# Designing a minibinder for a fatty acid metabolism regulator

The target is the fatty acid metabolism regulator protein from Bacillales.

Target sequence: MNRTTIVERELIKAILQGDYPAGSQMETERELAVNYQIGRPAIREVLQRLSHGGWLTLKKGHRAVVNDYWYGGNSTTIVDIIEYFDQVPDAFVLYFLEMRIALTPQYVKKAVKLNHPKVVGVLSEIDELPDLPEAFAFYDWKVQKELARLSENPIFSLVLNSFEPAFVKIAMKYFESSFRREASLSYYKKLLDAALKGDEQQAEKLALAMMEKSHALWENQLSPHEKIGVKFKFDDIQ

Starting binder: DEEKEKKVKKYKKTYKTAKRRLRELKKEAGDDDDDDDDDVRKKAKKIITDLIKARFGDDPEMVEELEKAID

A model of the two together, with the target as the first chain:
Amino acid sequence: MNRTTIVERELIKAILQGDYPAGSQMETERELAVNYQIGRPAIREVLQRLSHGGWLTLKKGHRAVVNDYWYGGNSTTIVDIIEYFDQVPDAFVLYFLEMRIALTPQYVKKAVKLNHPKVVGVLSEIDELPDLPEAFAFYDWKVQKELARLSENPIFSLVLNSFEPAFVKIAMKYFESSFRREASLSYYKKLLDAALKGDEQQAEKLALAMMEKSHALWENQLSPHEKIGVKFKFDDIQ
Amino acid sequence: DEEKEKKVKKYKKTYKTAKRRLRELKKEAGDDDDDDDDDVRKKAKKIITDLIKARFGDDPEMVEELEKAID
């Protein structure tokens, strides 16, 4: 990891810790260069990367302003957290599952309505699925990606693709539970039945019920402190 | 040709799975008018043939080979 990447990671860490609250200003380029013992051109590069990642707002003639990364960021912001710290906050998982409750039933319905033979193809491999968290995580990603594509609304695909690293990471953690793997297996089999019948209304109902169940299963494992709309805490970052 | 053998195996399995599930769905619905296995076979074959044609429609030799494998 080069010097600019190290400084970038340290600044993201400081933002996540609350050392730079949303709306606050960063030190000048000169001050940051002194603090991190790198050249000013390297600091400038770091600040521009952080701006492109949704962490900062840069304005000519002003010090960089720290964004509220939950609301001022984008999918790159969460990917940066995963890439640099190998963690997904529990609050993000719950919000991500809320998004899936809204979106997944719709693209599943359209995929079955428009392309049910291909949906049968996607789901027919379920009997070969090893009972392992990683196997379920990658299979689930494959299924969602293909169903979104088969919905023939490319915006569903673009949304899912933007979250691929987060999706796979969340799915690996989610599927550590054998109970959750069994629930998803049952769901995939019922969805296959709906696809075989060309029954898009049943497919939508099944997908909604499964996404709501997934959210509830994740939420019920959290302590009260973990459930409160909590920003990422530094004590969990290495 | 190793890739062809993988595809043949995949679509034979898909057809077998479709038949099994359609048979179970007919049984679960309480459809007593007939238990004609030919209706299940015809429906499963149509679904898998439609899948094969949708995936490989630009390759008639592949379509023919895969359709033969599910006969």

All structures and binding effects here are computed predictions, and only experiments could confirm them.

## 1. What do T14Y, A18N and R21H do to the starting binder?

Predicted affinity falls sharply, so the starting design remains the reference, the best design so far. In its first helix, T14 rests against target S124, A18 grazes target L196, and R21 lies against L196 while forming a salt bridge with target D193. The variant cannot be placed reliably on the target. Histidine, shorter than arginine and mostly uncharged, probably cannot keep that bridge, but any of the three swaps could contribute.

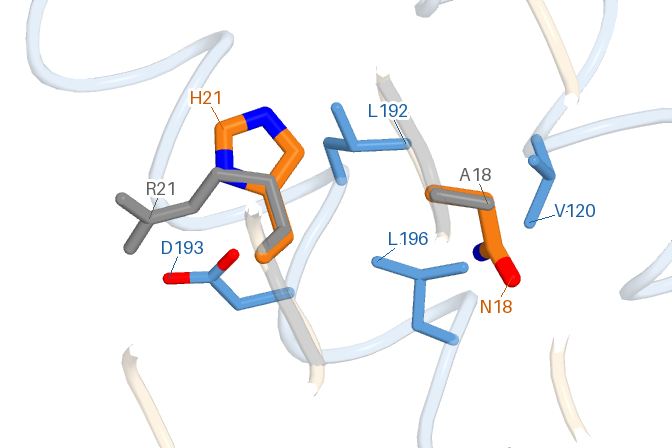
R21H and A18N overlaid on the earlier pose, with old side chains gray, new ones orange, and target V120, L192, D193 and L196 blue. In every panel, a dashed line is a polar contact in that particular model; the text counts only contacts that most of the models share.

## 2. How does L25M fare?

It scores far above the starting design and becomes the reference. Binder L25 touches target D193 and K197; methionine keeps both and also reaches L196, while binder R21 gains contact with target L192. A longer, flexible nonpolar side chain seems to fit this patch more closely than branched leucine.

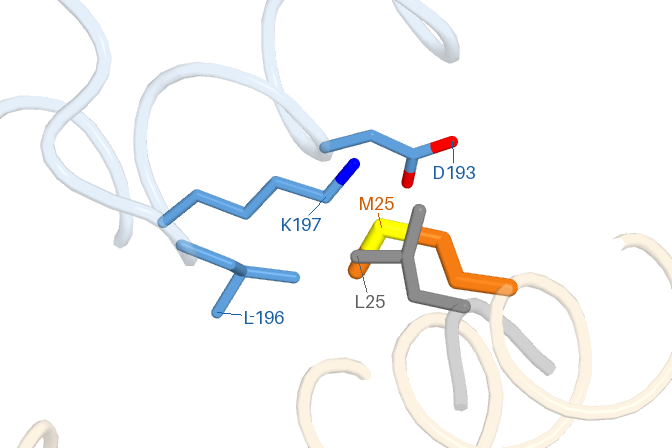
L25M beside target D193, L196 and K197.

## 3. What comes of combining T14H, I47V and R55Y?

Predicted affinity is about unchanged, and the swaps are not kept. Binder H14 meets target S124 as threonine does. On the binder's second helix, shortening I47 to valine keeps target V120 but gives up P117 and L196. Binder Y55 lies against target K118, replacing an arginine close to the similarly charged target R149, and binder R21 adds packing with D193. Gains and losses may cancel.

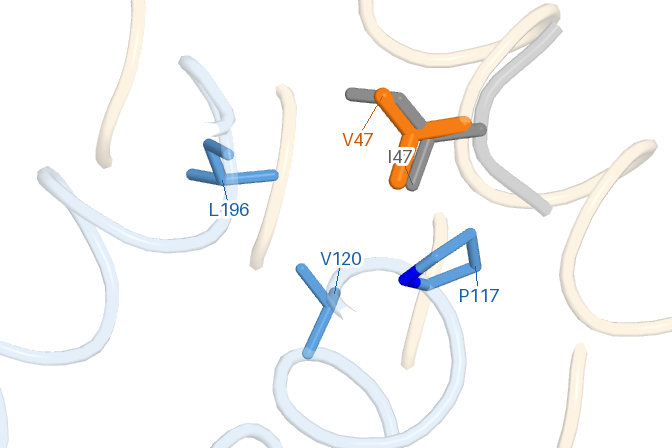
I47V with target P117, V120 and L196.

## 4. Does R55L alone make a difference?

The variant scores about level with the reference, which stays. Leucine removes the binder's positive charge near target R149 and settles against target K118. Both changes look chemically reasonable, yet they bring no clear predicted benefit.

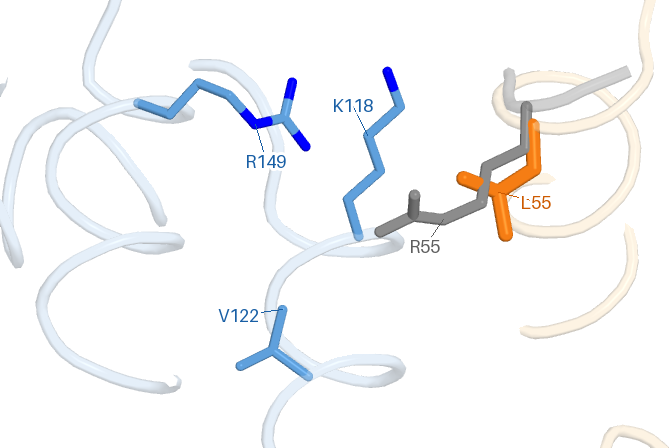
R55L near target K118, V122 and R149.

## 5. What happens with T14H, L51Q and R55Y?

Predicted affinity rises, and all three swaps enter the reference. Binder H14 touches target G121 as well as S124. Binder Q51 gives up leucine's contact with target K118 but stays against P117 and hydrogen-bonds to its backbone. Binder Y55 covers K118, and the like-charge pairing with target R149 is gone.

T14H and R55Y also appear in step 3, which makes the glutamine's hydrogen bond a tempting explanation. That step also carries I47V, however, so no single swap can take the credit.

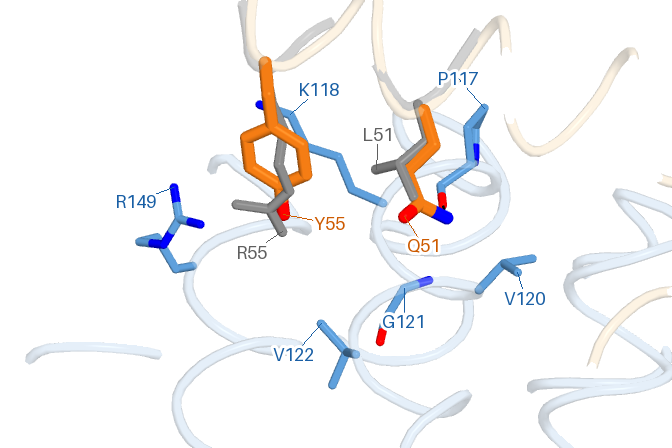
L51Q and R55Y among target residues including P117, K118 and R149.

## 6. How do H14Y, L22M and Q51I work together?

This combination underperforms badly in silico and is dropped. Binder Y14 keeps target G121 and S124 and hydrogen-bonds to E125, while binder M22 meets target L196 as leucine does. Binder I51 touches target P117 and V120, but its side chain cannot hydrogen-bond to the P117 backbone. Losing that bond or accommodating tyrosine may be costly, though the contacts do not readily explain so large a fall.

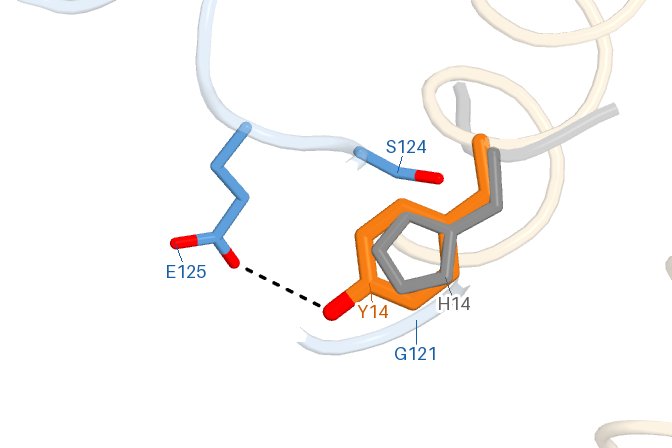
H14Y alongside target G121, S124 and E125.

## 7. What is the effect of L22F?

The variant outperforms the reference in silico and replaces it. Both side chains touch target L196, but the aromatic ring plausibly offers it a broader nonpolar surface. Binder I47 also shifts, gaining target P117 and losing V120, so a small adjustment in fit may contribute.

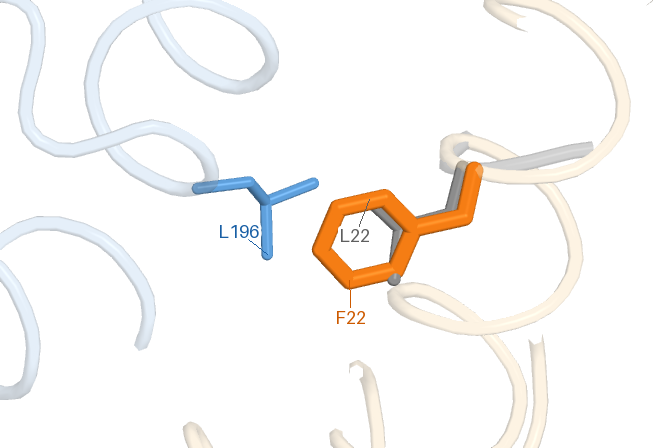
L22F next to target L196.

## 8. Where does R20F leave the design?

Predicted affinity holds about steady, and R20 is retained. The binder's salt bridge from R20 to target D127 disappears, and phenylalanine finds no lasting partner. Binder K13 picks up a bridge to D127, which may compensate.

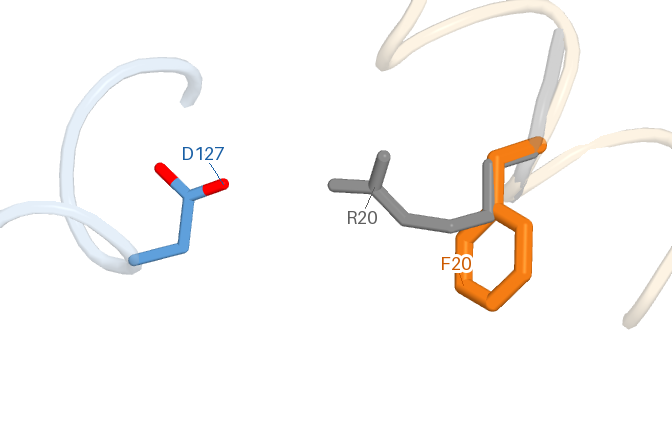
R20F and target D127.

## 9. How does M25Y compare?

It scores far below the reference, so methionine stays. Binder M25 spans target D193, L196 and K197, whereas tyrosine retains only K197. The rigid ring probably cannot follow the surface as a flexible chain can, so a larger side chain ends up covering less of the patch.

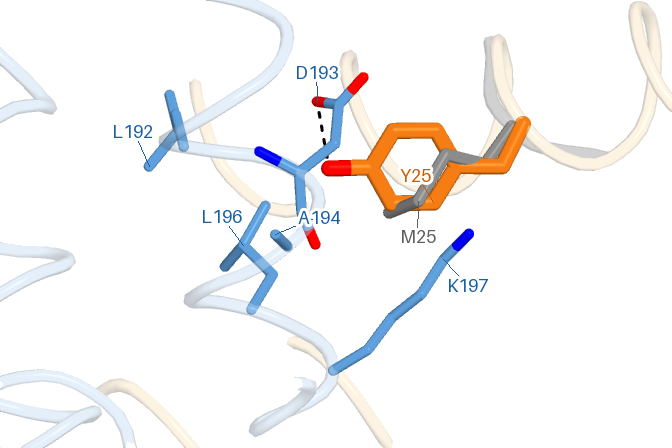
M25Y with nearby target residues, including D193, L196 and K197.

## 10. And what about M25K?

Predicted affinity is lower, and the swap is set aside. Lysine still touches target D193, but loses L196 and brings a positive charge close to target K197. Binder I47 regains target V120. Lysine is long and flexible too, which suggests that methionine's nonpolar character matters along with its shape.

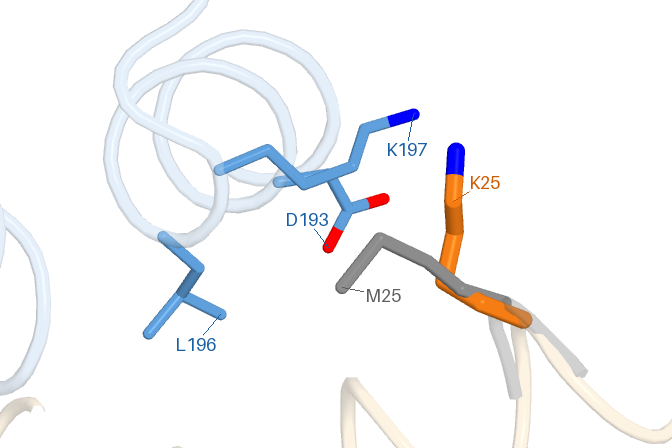
M25K facing target D193, L196 and K197.

## 11. What follows from K10A, T17S and R21L?

Predicted affinity falls steeply, leaving the reference unchanged. Before the swaps, binder K10 only brushes target E125, T17 rests on target S124, and R21 lies along target L192 and L196 while pairing with D193. Afterwards, no dependable bound arrangement emerges. Leucine cannot form arginine's salt bridge, a plausible cause, although this step does not separate the three swaps.

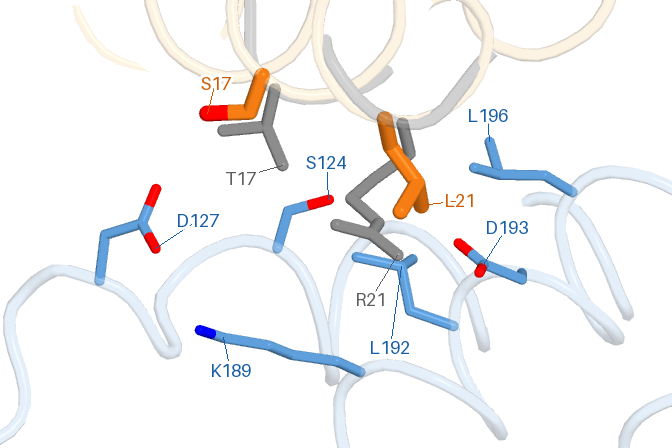
R21L and T17S superimposed on the earlier pose, near target S124, L192, D193 and L196.

## 12. What do K13Y, R21K and I48F bring?

The variant scores well below the reference and is discarded. In the reference, binder K13 and R21 form salt bridges with target E128 and D193 respectively, and binder I48 scarcely reaches target V120. The variant's placement is too uncertain to assign contacts. Lysine preserves the charge at position 21 but lacks arginine's flat, hydrogen-bonding guanidinium group. That may matter, as may the lost charge at 13 or the added bulk at 48.

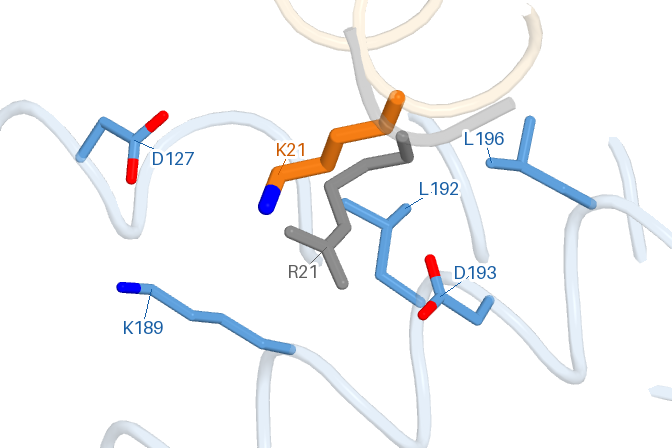
R21K amid target D127, K189, L192, D193 and L196.

## 13. What does R21E do on its own?

Predicted affinity is much lower, so arginine stays. The swap puts a negative charge where binder R21 pairs with the negative target D193, and shortens the chain that lies along L192 and L196. No convincing complex is predicted. This step isolates position 21, and it supports the suspicion that losing arginine also hurts in steps 1, 11 and 12.

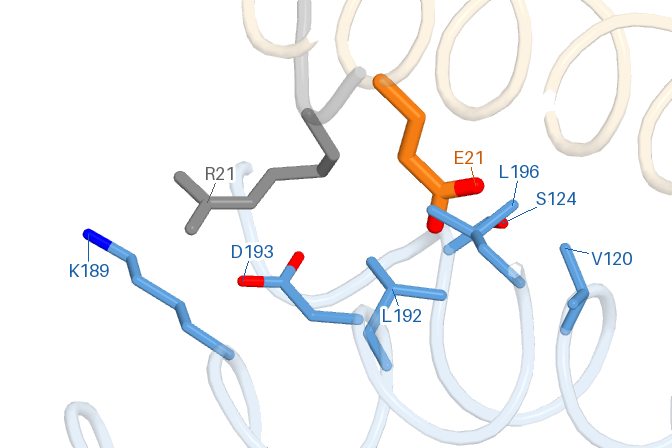
R21E laid over the earlier pose, with target residues including L192, D193 and L196.

## 14. How does the design respond to F22W?

It performs about the same in silico, and F22 remains. Tryptophan keeps target L196 and extends to K197, while binder I47 regains target V120. The position appears to tolerate a larger ring without profiting from the extra contact.

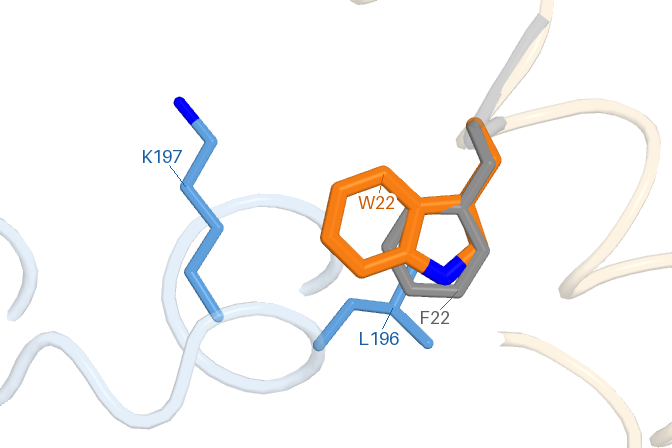
F22W beside target L196 and K197.

## 15. What does M25E change?

The variant underperforms the reference in silico and is not carried forward. Glutamate forms a salt bridge with target K197, but methionine's close fit across D193, L196 and K197 is lost. An exposed charge pair competes with water, and here it seems not to repay the missing nonpolar contact.

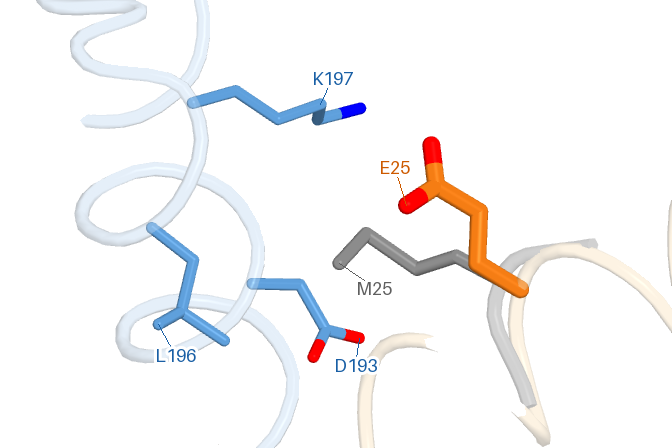
M25E near target D193, L196 and K197.

## 16. How does F22K turn out?

Predicted affinity falls a long way, and the reference keeps phenylalanine. Binder F22 sits against target L196, whereas the lysine variant has no trustworthy position on the target. Leucine, phenylalanine and tryptophan all offer L196 a nonpolar partner, so a charged group is probably poorly suited here.

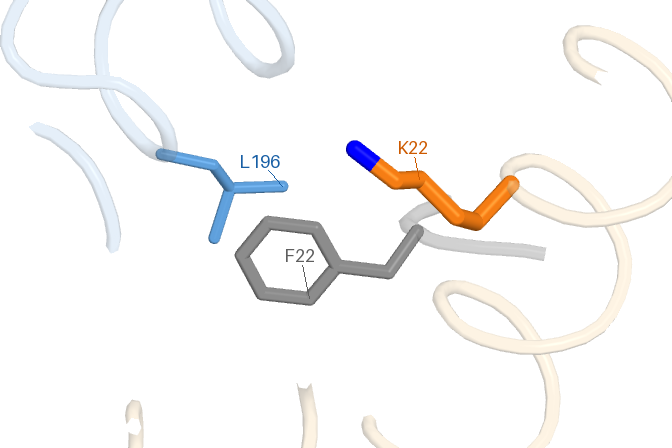
F22K mapped onto the earlier pose beside target L196.

## 17. What results from Y55K?

It scores far below the reference and is rejected. Binder Y55 leans on target K118, but lysine makes no persistent contact, and binder I47 trades target P117 for V120. Lost packing and repulsion from K118 may both contribute. Charge alone is an incomplete explanation, since replacing arginine here makes little difference in step 4.

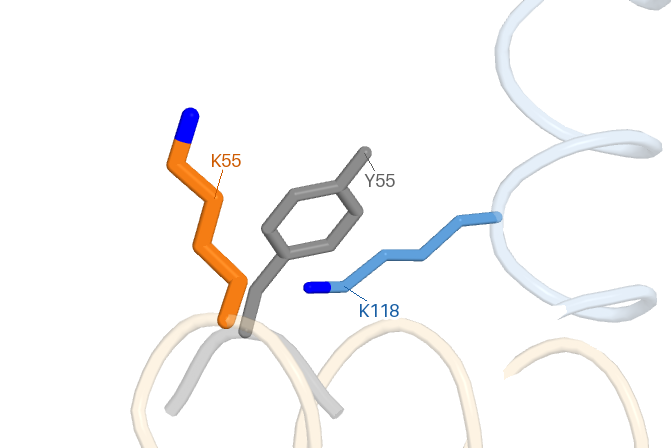
Y55K with target K118.

## Which design comes out ahead?

The reference from step 7 is the overall best. It carries T14H, L22F, L25M, L51Q and R55Y, its interface is modelled with confidence, and its predicted affinity is far higher than that of the starting binder.

Final binder: DEEKEKKVKKYKKHYKTAKRRFREMKKEAGDDDDDDDDDVRKKAKKIITDQIKAYFGDDPEMVEELEKAID

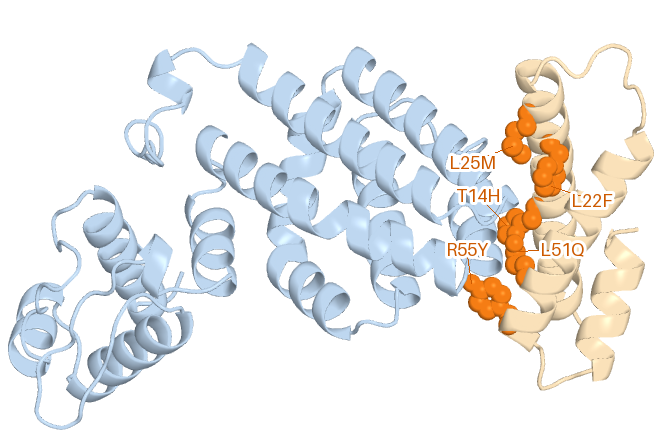
The final complex, with the target pale blue, the binder pale orange and side chains that differ from the start as orange spheres.

## What does this target want from a binder?

The predictions favor a first helix that gathers three side chains around target L196. Arginine at binder position 21 combines contact along target L192 and L196 with a salt bridge to D193. Position 22 suits an aromatic ring, with phenylalanine and tryptophan about equal. Position 25 suits flexible, nonpolar methionine, which scores above leucine, tyrosine, lysine and glutamate.

On the second helix, the favored design covers target P117 with binder I47, D50 and Q51, and target K118 with binder A54 and Y55. Glutamine at 51 adds a backbone hydrogen bond. Its predicted benefit comes as part of a set with Y55 and the first helix's H14, which in the final model touches target G121 and S124 and hydrogen-bonds to E125. Binder K13 and R20 pair with target E128 and D127, though R20 appears replaceable.

The predictions argue against replacing binder R21, placing lysine at 22 or 55, or putting a charge or a bulky ring at 25. They favor preserving the close nonpolar fit around target L196, even when a swap offers a new salt bridge in exchange.